A loop arginine, standing beside a patch of strand leucines, was the most distinctive residue of this site on a two-component regulator propeller domain-containing protein from Acinetobacter baumannii. All structures and binding outcomes here were computed by a structure prediction model, and none was measured.

The target sequence, possibly one domain of the protein, was: GIQALALDADGRLWIGSAAGLDSLAPDRKTVEHHASNLDRRARPVHALLVDADQQLWIGRFGALERRALRGPDAGSVRRFGPGDGVGDY

The starting design, a 92-residue helical minibinder, was: MSKEELSKQLAKSMFDYVGREARKKMSEEEKKEMEEFMEKYYEKHKPEFLALIEAIESGDAEKIAKYLDKLLPMIDKALRKNFPDVFARAAQ

Here is the predicted structure of the unmutated complex.
């Protein structure tokens, strides 16, 4: 089932679940699955947060990711592992 | 996460979305007051937030739009009524 939800500044709904990360566009018709190269056990998303700078923070098991939602880097993802001070899940 | 916990998380996200520009101009005390207001608002409108969770789980885009398009303007109106000075500062 759904584990996390967040709405970004464009009105896009981000959905975290055991299947990973999905989004529903502002038109409420377009669903996008945001695939990852992660191992099957690391794919589930259990936490989501959109910060004031329009970065989407994505909590996965063993990793924290940050996706840029705006600017020239929109769509890029940075991953933070246990060695970056992020807790291991 | 329980449906109740998820619905409250979503409500917080919807408040943050609606108030995103205003929060840039808010003191920490005002942010605390807005959070307390959000919690009361959530409790008052909990059935609607729970219905939105169920709509999202069903994948029914019309139901999702129904509850989002109802709740987002209601939240905007409530925030502007209860934090008028903050919204005036944010509005240029």
């Amino acid at each position: 089932g759904i584990q996390a939800l967040a709405l970004d500044a464009d009105g896009r709904l981000w959905i975290g679940s055991a299947a990973g990360l999905d989004s529903l566009a502002p038109d409420r018709k377009t669903v996008e699955h945001h695939a990852s190269n992660l191992d099957r056990r690391a794919r589930p998303v259990h936490a989501l947060l959109v910060d004031a700078d329009q970065q989407l923070w994505i909590g996965r098991f063993g990793a924290l990711e940050r996706r840029a939602l705006r600017g020239p880097d929109a769509g890029s993802v940075r991953r933070f592992g246990p060695g970056d001070g992020v807790g291991d899940y | 996460m329980s449906k109740e916990e998820l619905s409250k998380q979503l409500a917080k996200s919807m408040f943050d979305y609606v108030g995103r520009e205003a929060r840039k101009k808010m003191s920490e005390e005002e942010k605390k007051e807005m959070e307390e207001f959000m919690e009361k608002y959530y409790e008052k409108h909990k059935p609607e937030f729970l219905a939105l969770i169920e709509a999202i789980e069903s994948g029914d885009a019309e139901k999702i739009a129904k509850y989002l398009d109802k709740l987002l303007p209601m939240i905007d109106k409530a925030l502007r009524k209860n934090f008028p000075d903050v919204f005036a500062r944010a509005a240029q």

The binder's first helix lay along the target from I2 to G11, with binder Q9 and S13 hydrogen bonded to the backbone of target L5 and L7. Its second helix met target I2, L5 and L13, and its third reached target L7, L24 and the arginine, R28. Each trial changed the binder and was compared with the parent sequence, the best design up to that point.

In the first trial, E57V/L72F was likely a major setback. Binder E57, in the second helix, had rested against target I2, and L72, in the third, against target L7. The variant had no reliable docked position, so the contacts could not say which change was responsible.

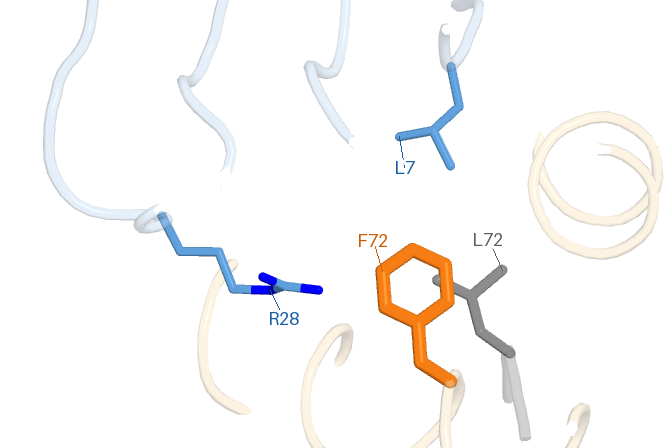
L72F is shown near target L7 and R28, with the old side chain gray, the new one orange and the target's residues blue. In every panel, a dashed line is a polar contact in that particular model; only those that persist from model to model count as bonds in the text.

Q9F/I64A lowered the predicted affinity. Phenylalanine lay against target L5 but could not make the glutamine's backbone hydrogen bond, and alanine in the third helix lost steady contact with target L24. Either loss may have outweighed a new salt bridge from binder D69 to target R28.

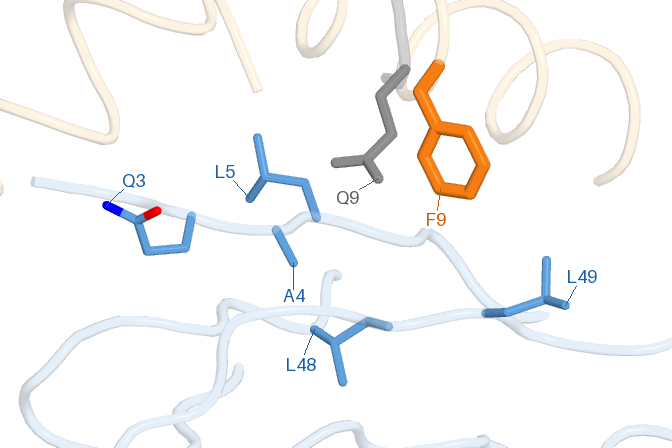
Q9F is shown with target Q3, A4, L5, L48 and L49.

With I64M adopted, the binder was predicted to hold the target more tightly. Methionine kept the contact with target L24, binder A61 met target K29, and the D69 salt bridge to target R28 appeared, although binder Q9 lost its hydrogen bond. A flexible, unbranched side chain may have let the third helix settle better. This became the parent sequence.

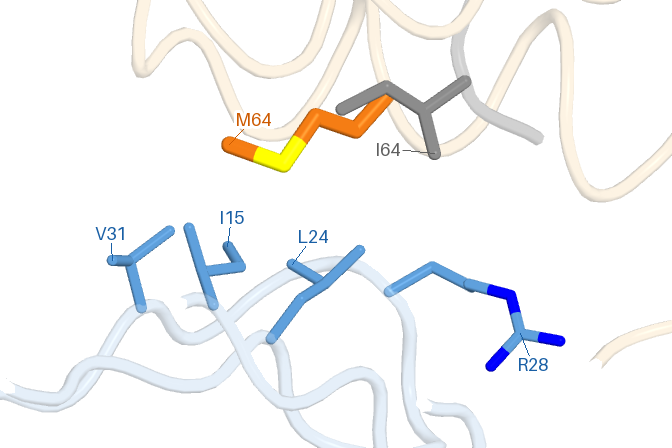
I64M is shown with target I15, L24, R28 and V31.

The modeled complex suggested that Y17A/D69N greatly loosened binding. The changes removed the first-helix ring covering target L7, A9 and G11 and the charge paired with target R28. No dependable binding mode remained, and either loss could have been the cause.

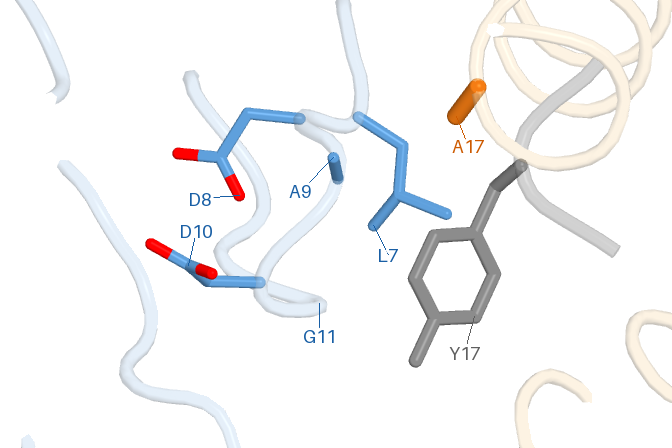
Y17A is shown with target L7, D8, A9, D10 and G11.

Once L10A/M14A was introduced, the design became a tighter binder in the prediction. Binder position 10 still touched target L5, position 14 still grazed target L7, and the Q9 hydrogen bond returned. Smaller side chains perhaps let the first helix sit better against the strand. Both changes were carried forward.

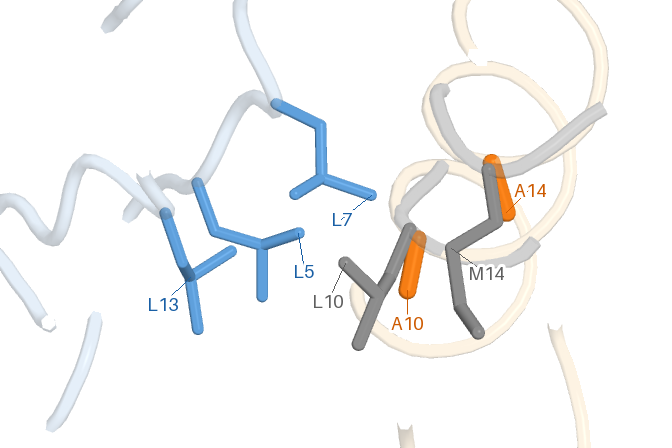
L10A and M14A are shown with target L5, L7 and L13.

Y17H/D85E was likely a severe setback. Histidine kept target L7 and hydrogen bonded to the backbone of target D8, but gave up the tyrosine's reach to target A9 and G11. Binder R20 also lost a hydrogen bond to the target A9 backbone. Position 85, in the fourth helix, made no steady contact either way, so I suspected the smaller ring.

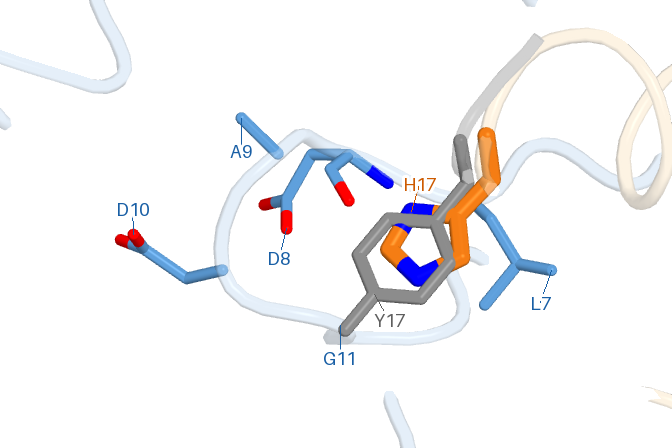
Y17H is shown with target L7, D8, A9, D10 and G11.

S13V/A65G raised the predicted affinity. Valine traded the serine's hydrogen bond for nonpolar contact with target L5, A6 and L7, plausibly a better match for this greasy strand. Glycine only brushed target L24 and R28, where alanine had leaned on R28, but binder L68 gained target L7 and L13, and D69 lay more snugly against the arginine. Binder R20 lost its backbone hydrogen bond. The pair entered the parent sequence with the credit undivided.

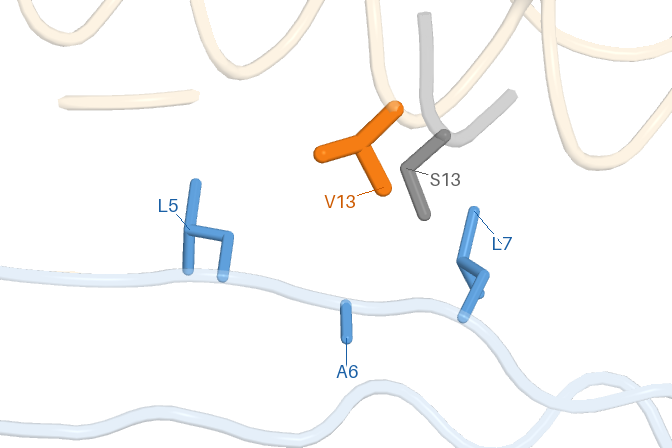
S13V is shown with target L5, A6 and L7.

With M1Q/M38I in place, the binder was expected to bind much as before. The N-terminal residue only skimmed the target around Q3, and position 38, in the second helix, stayed off the interface. The parent sequence was retained.

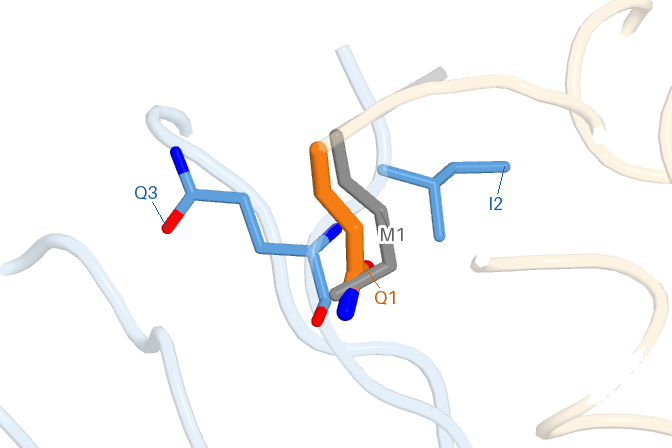
M1Q is shown with target I2 and Q3.

The model suggested that A61Q loosened binding. Where this third-helix alanine had touched only target K29, glutamine spread over target L24, K29, T30 and V31 and hydrogen bonded to the backbone of R28 and K29. Binder V13, however, lost target L5. The longer side chain may have gained its loop contacts by levering the binder away from the strand.

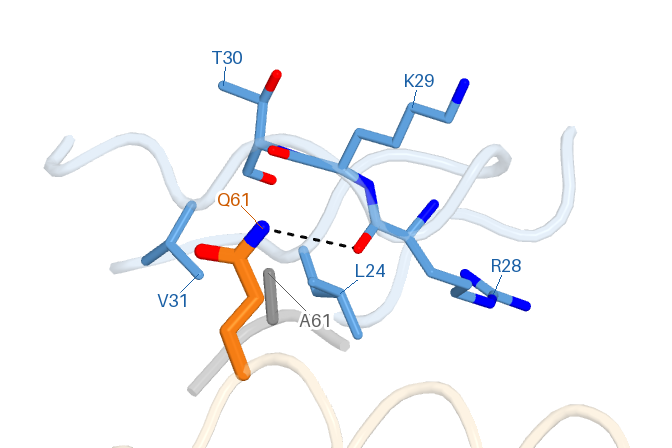
A61Q is shown with target L24, R28, K29, T30 and V31.

L6K made the design neither a tighter nor a weaker binder in the prediction. Lysine, early in the first helix, kept target I2 but let go of target L5. Binder M1 gained target Q3, while Q9 lost its hydrogen bond and R20 its contact with target A9. The contacts did not explain why these losses cost so little, and the change was not kept.

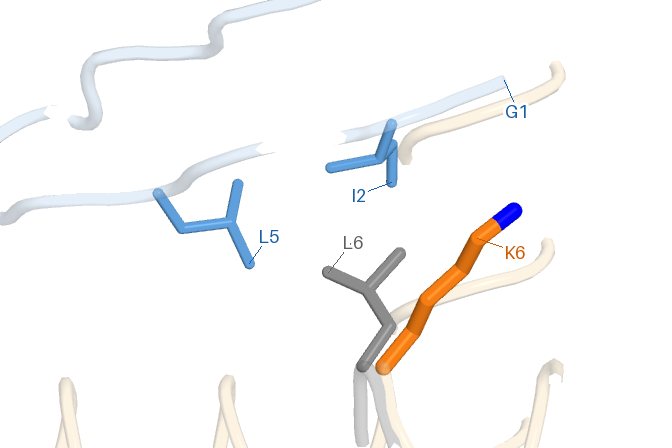
L6K is shown with target G1, I2 and L5.

I53V/E57D was likely a wash. Shortening these second-helix side chains removed a faint contact with target L5 and weakened the one with target I2. Both seemed peripheral, and the parent sequence stood.

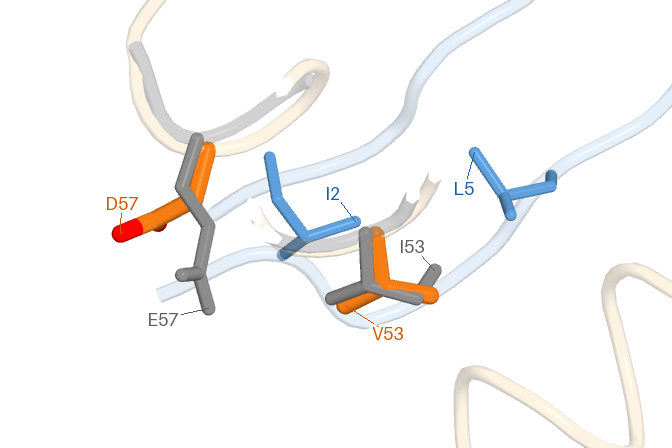
E57D and I53V are shown with target I2 and L5.

G19A/L52F left the predicted affinity about the same and was not adopted. Position 19 stayed clear of the target. The new second-helix phenylalanine reached target L13, but binder L68 lost that same leucine and R20 lost target A9, so one hydrophobic contact may simply have replaced another.

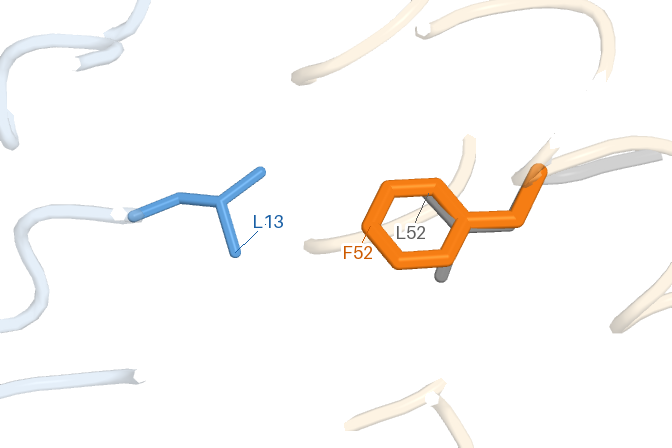
L52F is shown with target L13.

Given M1Q/E57D, the binder was predicted to bind as before. Glutamine grazed target Q3 as methionine had, aspartate held target I2, and binder L6 shifted from target L5 to Q3. This rearrangement at the edge earned no place in the parent sequence.

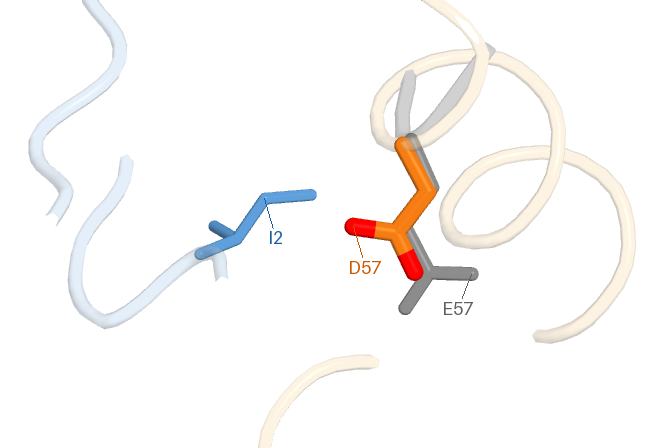
E57D is shown with target I2.

The modeled complex suggested that L6F/R20K loosened binding. Phenylalanine added target Q3 and A4 to the leucine's contacts, but binder Q9 lost its hydrogen bond. Lysine, further along the first helix, left target A9 and only brushed target D51, A52 and Q54. The helix may have shifted, though neither change could be blamed alone.

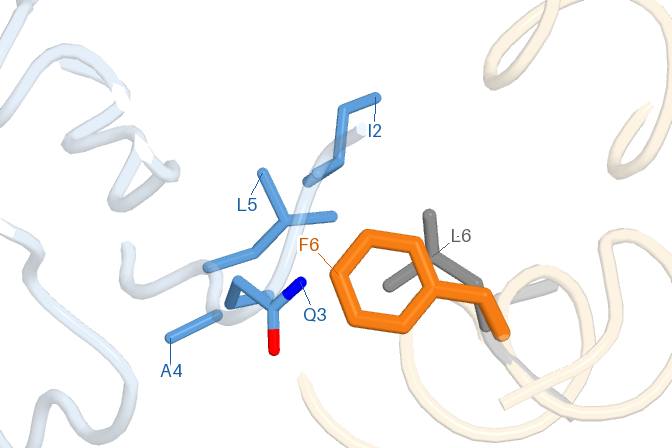
L6F is shown with target I2, Q3, A4 and L5.

Once Q9M/M64F was introduced, the design became a far weaker binder in the prediction. Methionine could not supply the side-chain hydrogen bond to target L5, and a rigid ring replaced the flexible chain against target L24. The model found no convincing placement, leaving both explanations open.

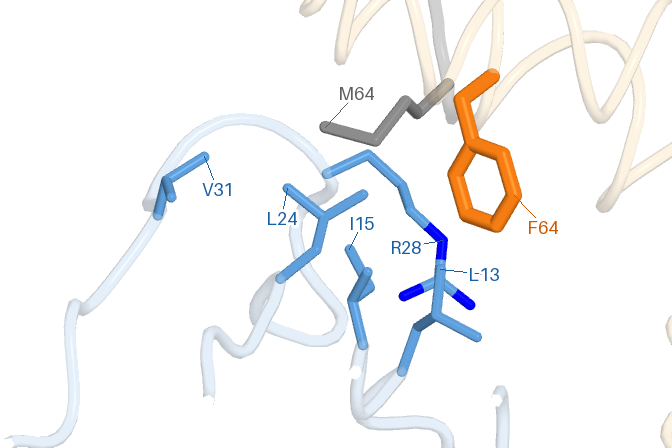
M64F is shown with target L13, I15, L24, R28 and V31.

E5G was likely a wash and was set aside. This first-helix position had no steady target contact before or after, and binder R20 slipped off target A9 without evident cost.

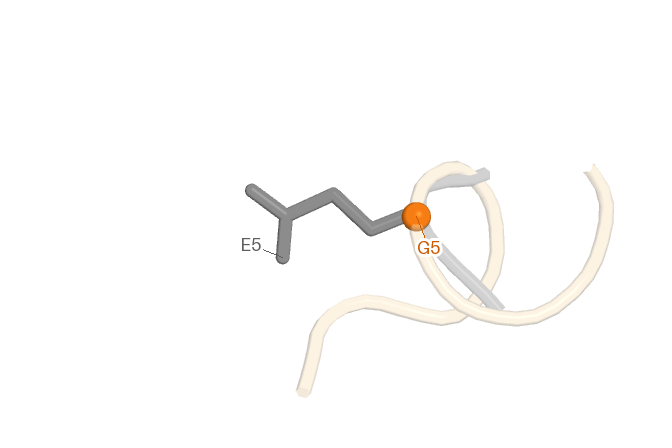
E5G is shown, with no target residue close enough to be drawn.

Q9M/L72Y sharply lowered the predicted affinity. Methionine lay against target A4 and L5 without the hydrogen bond. Tyrosine pressed on target L7, which the leucine had only grazed, while binder L68 lost target L7 and L13 and binder L6 lost target L5. The ring may have crowded out better packing, but the missing hydrogen bond was also a suspect.

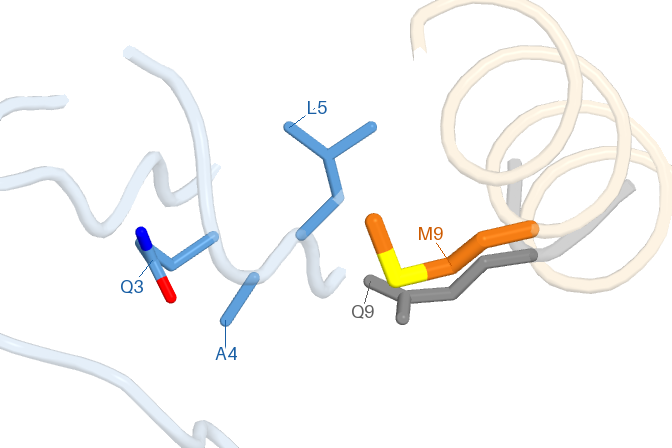
Q9M is shown with target Q3, A4 and L5.

With E57D alone, the binder was expected to bind as before. Aspartate met target I2 just as glutamate had, suggesting that the extra length was unnecessary. The parent sequence stayed.

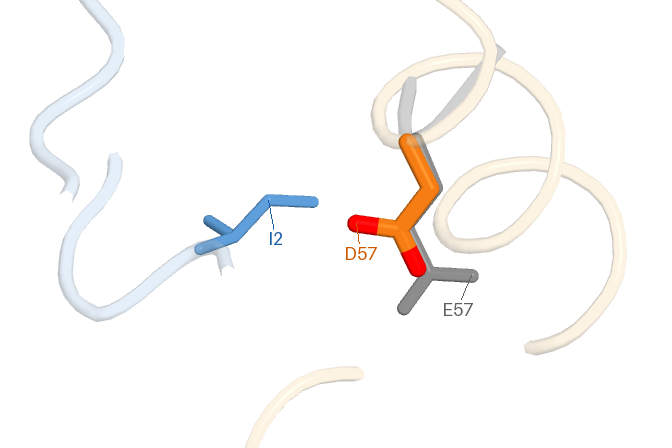
E57D is shown with target I2.

The model suggested that K25E did not change binding. This first-helix charge reversal lay away from the interface, with neither side chain in steady contact, and it was not carried forward.

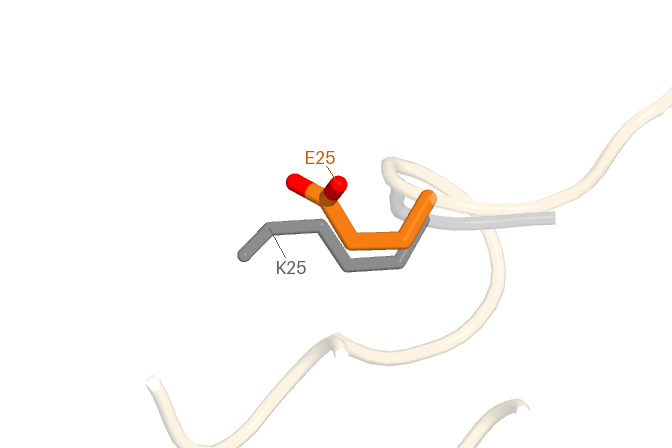
K25E is shown, with no target residue close enough to be drawn.

The best design overall came from the seventh trial and carried L10A/S13V/M14A/I64M/A65G. It was predicted to bind far better than the start, with a confidently modeled interface.

Its sequence was: MSKEELSKQAAKVAFDYVGREARKKMSEEEKKEMEEFMEKYYEKHKPEFLALIEAIESGDAEKMGKYLDKLLPMIDKALRKNFPDVFARAAQ

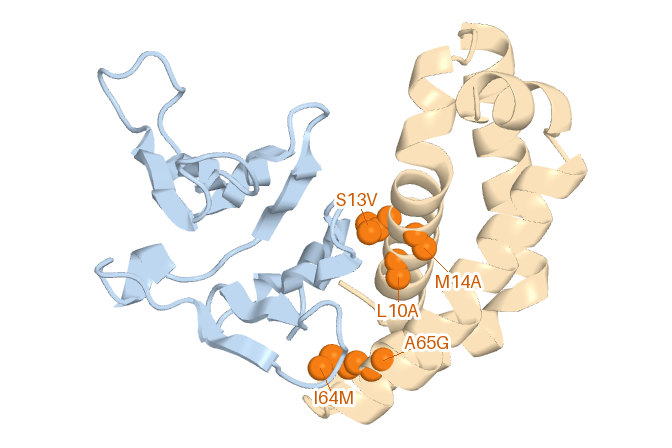
The final complex is shown with the target pale blue, the binder pale orange and the side chains that differ from the start as orange spheres.

For this target, the predictions favored close nonpolar packing over L5, L7, L13 and L24, with polar partners at the margins. On the binder's first helix, that meant alanines at 10 and 14, valine at 13, a glutamine at 9 to hydrogen bond with the target L5 backbone, and a tyrosine at 17 spanning target L7 to G11. Every variant that replaced Q9 or Y17 fared worse, although each carried a second change. Binder I56, never varied, covered target I2, L5, L13 and I15. On the third helix, the models favored small residues at 61 and 65, flexible methionine at 64 against target L24, leucine at 68 against target L7 and L13, and an acid at 69 facing target R28.

The predictions argued against glutamine at binder position 61 and, less certainly because the changes came in pairs, against aromatic rings at 6, 9, 64 and 72 or alanine at 64. Position 6 tolerated lysine and position 57 aspartate, while the tolerated changes away from the interface gained nothing. Extra contacts at one position were no guarantee of better predicted binding, particularly when the binder lost its hold on the target's leucines elsewhere.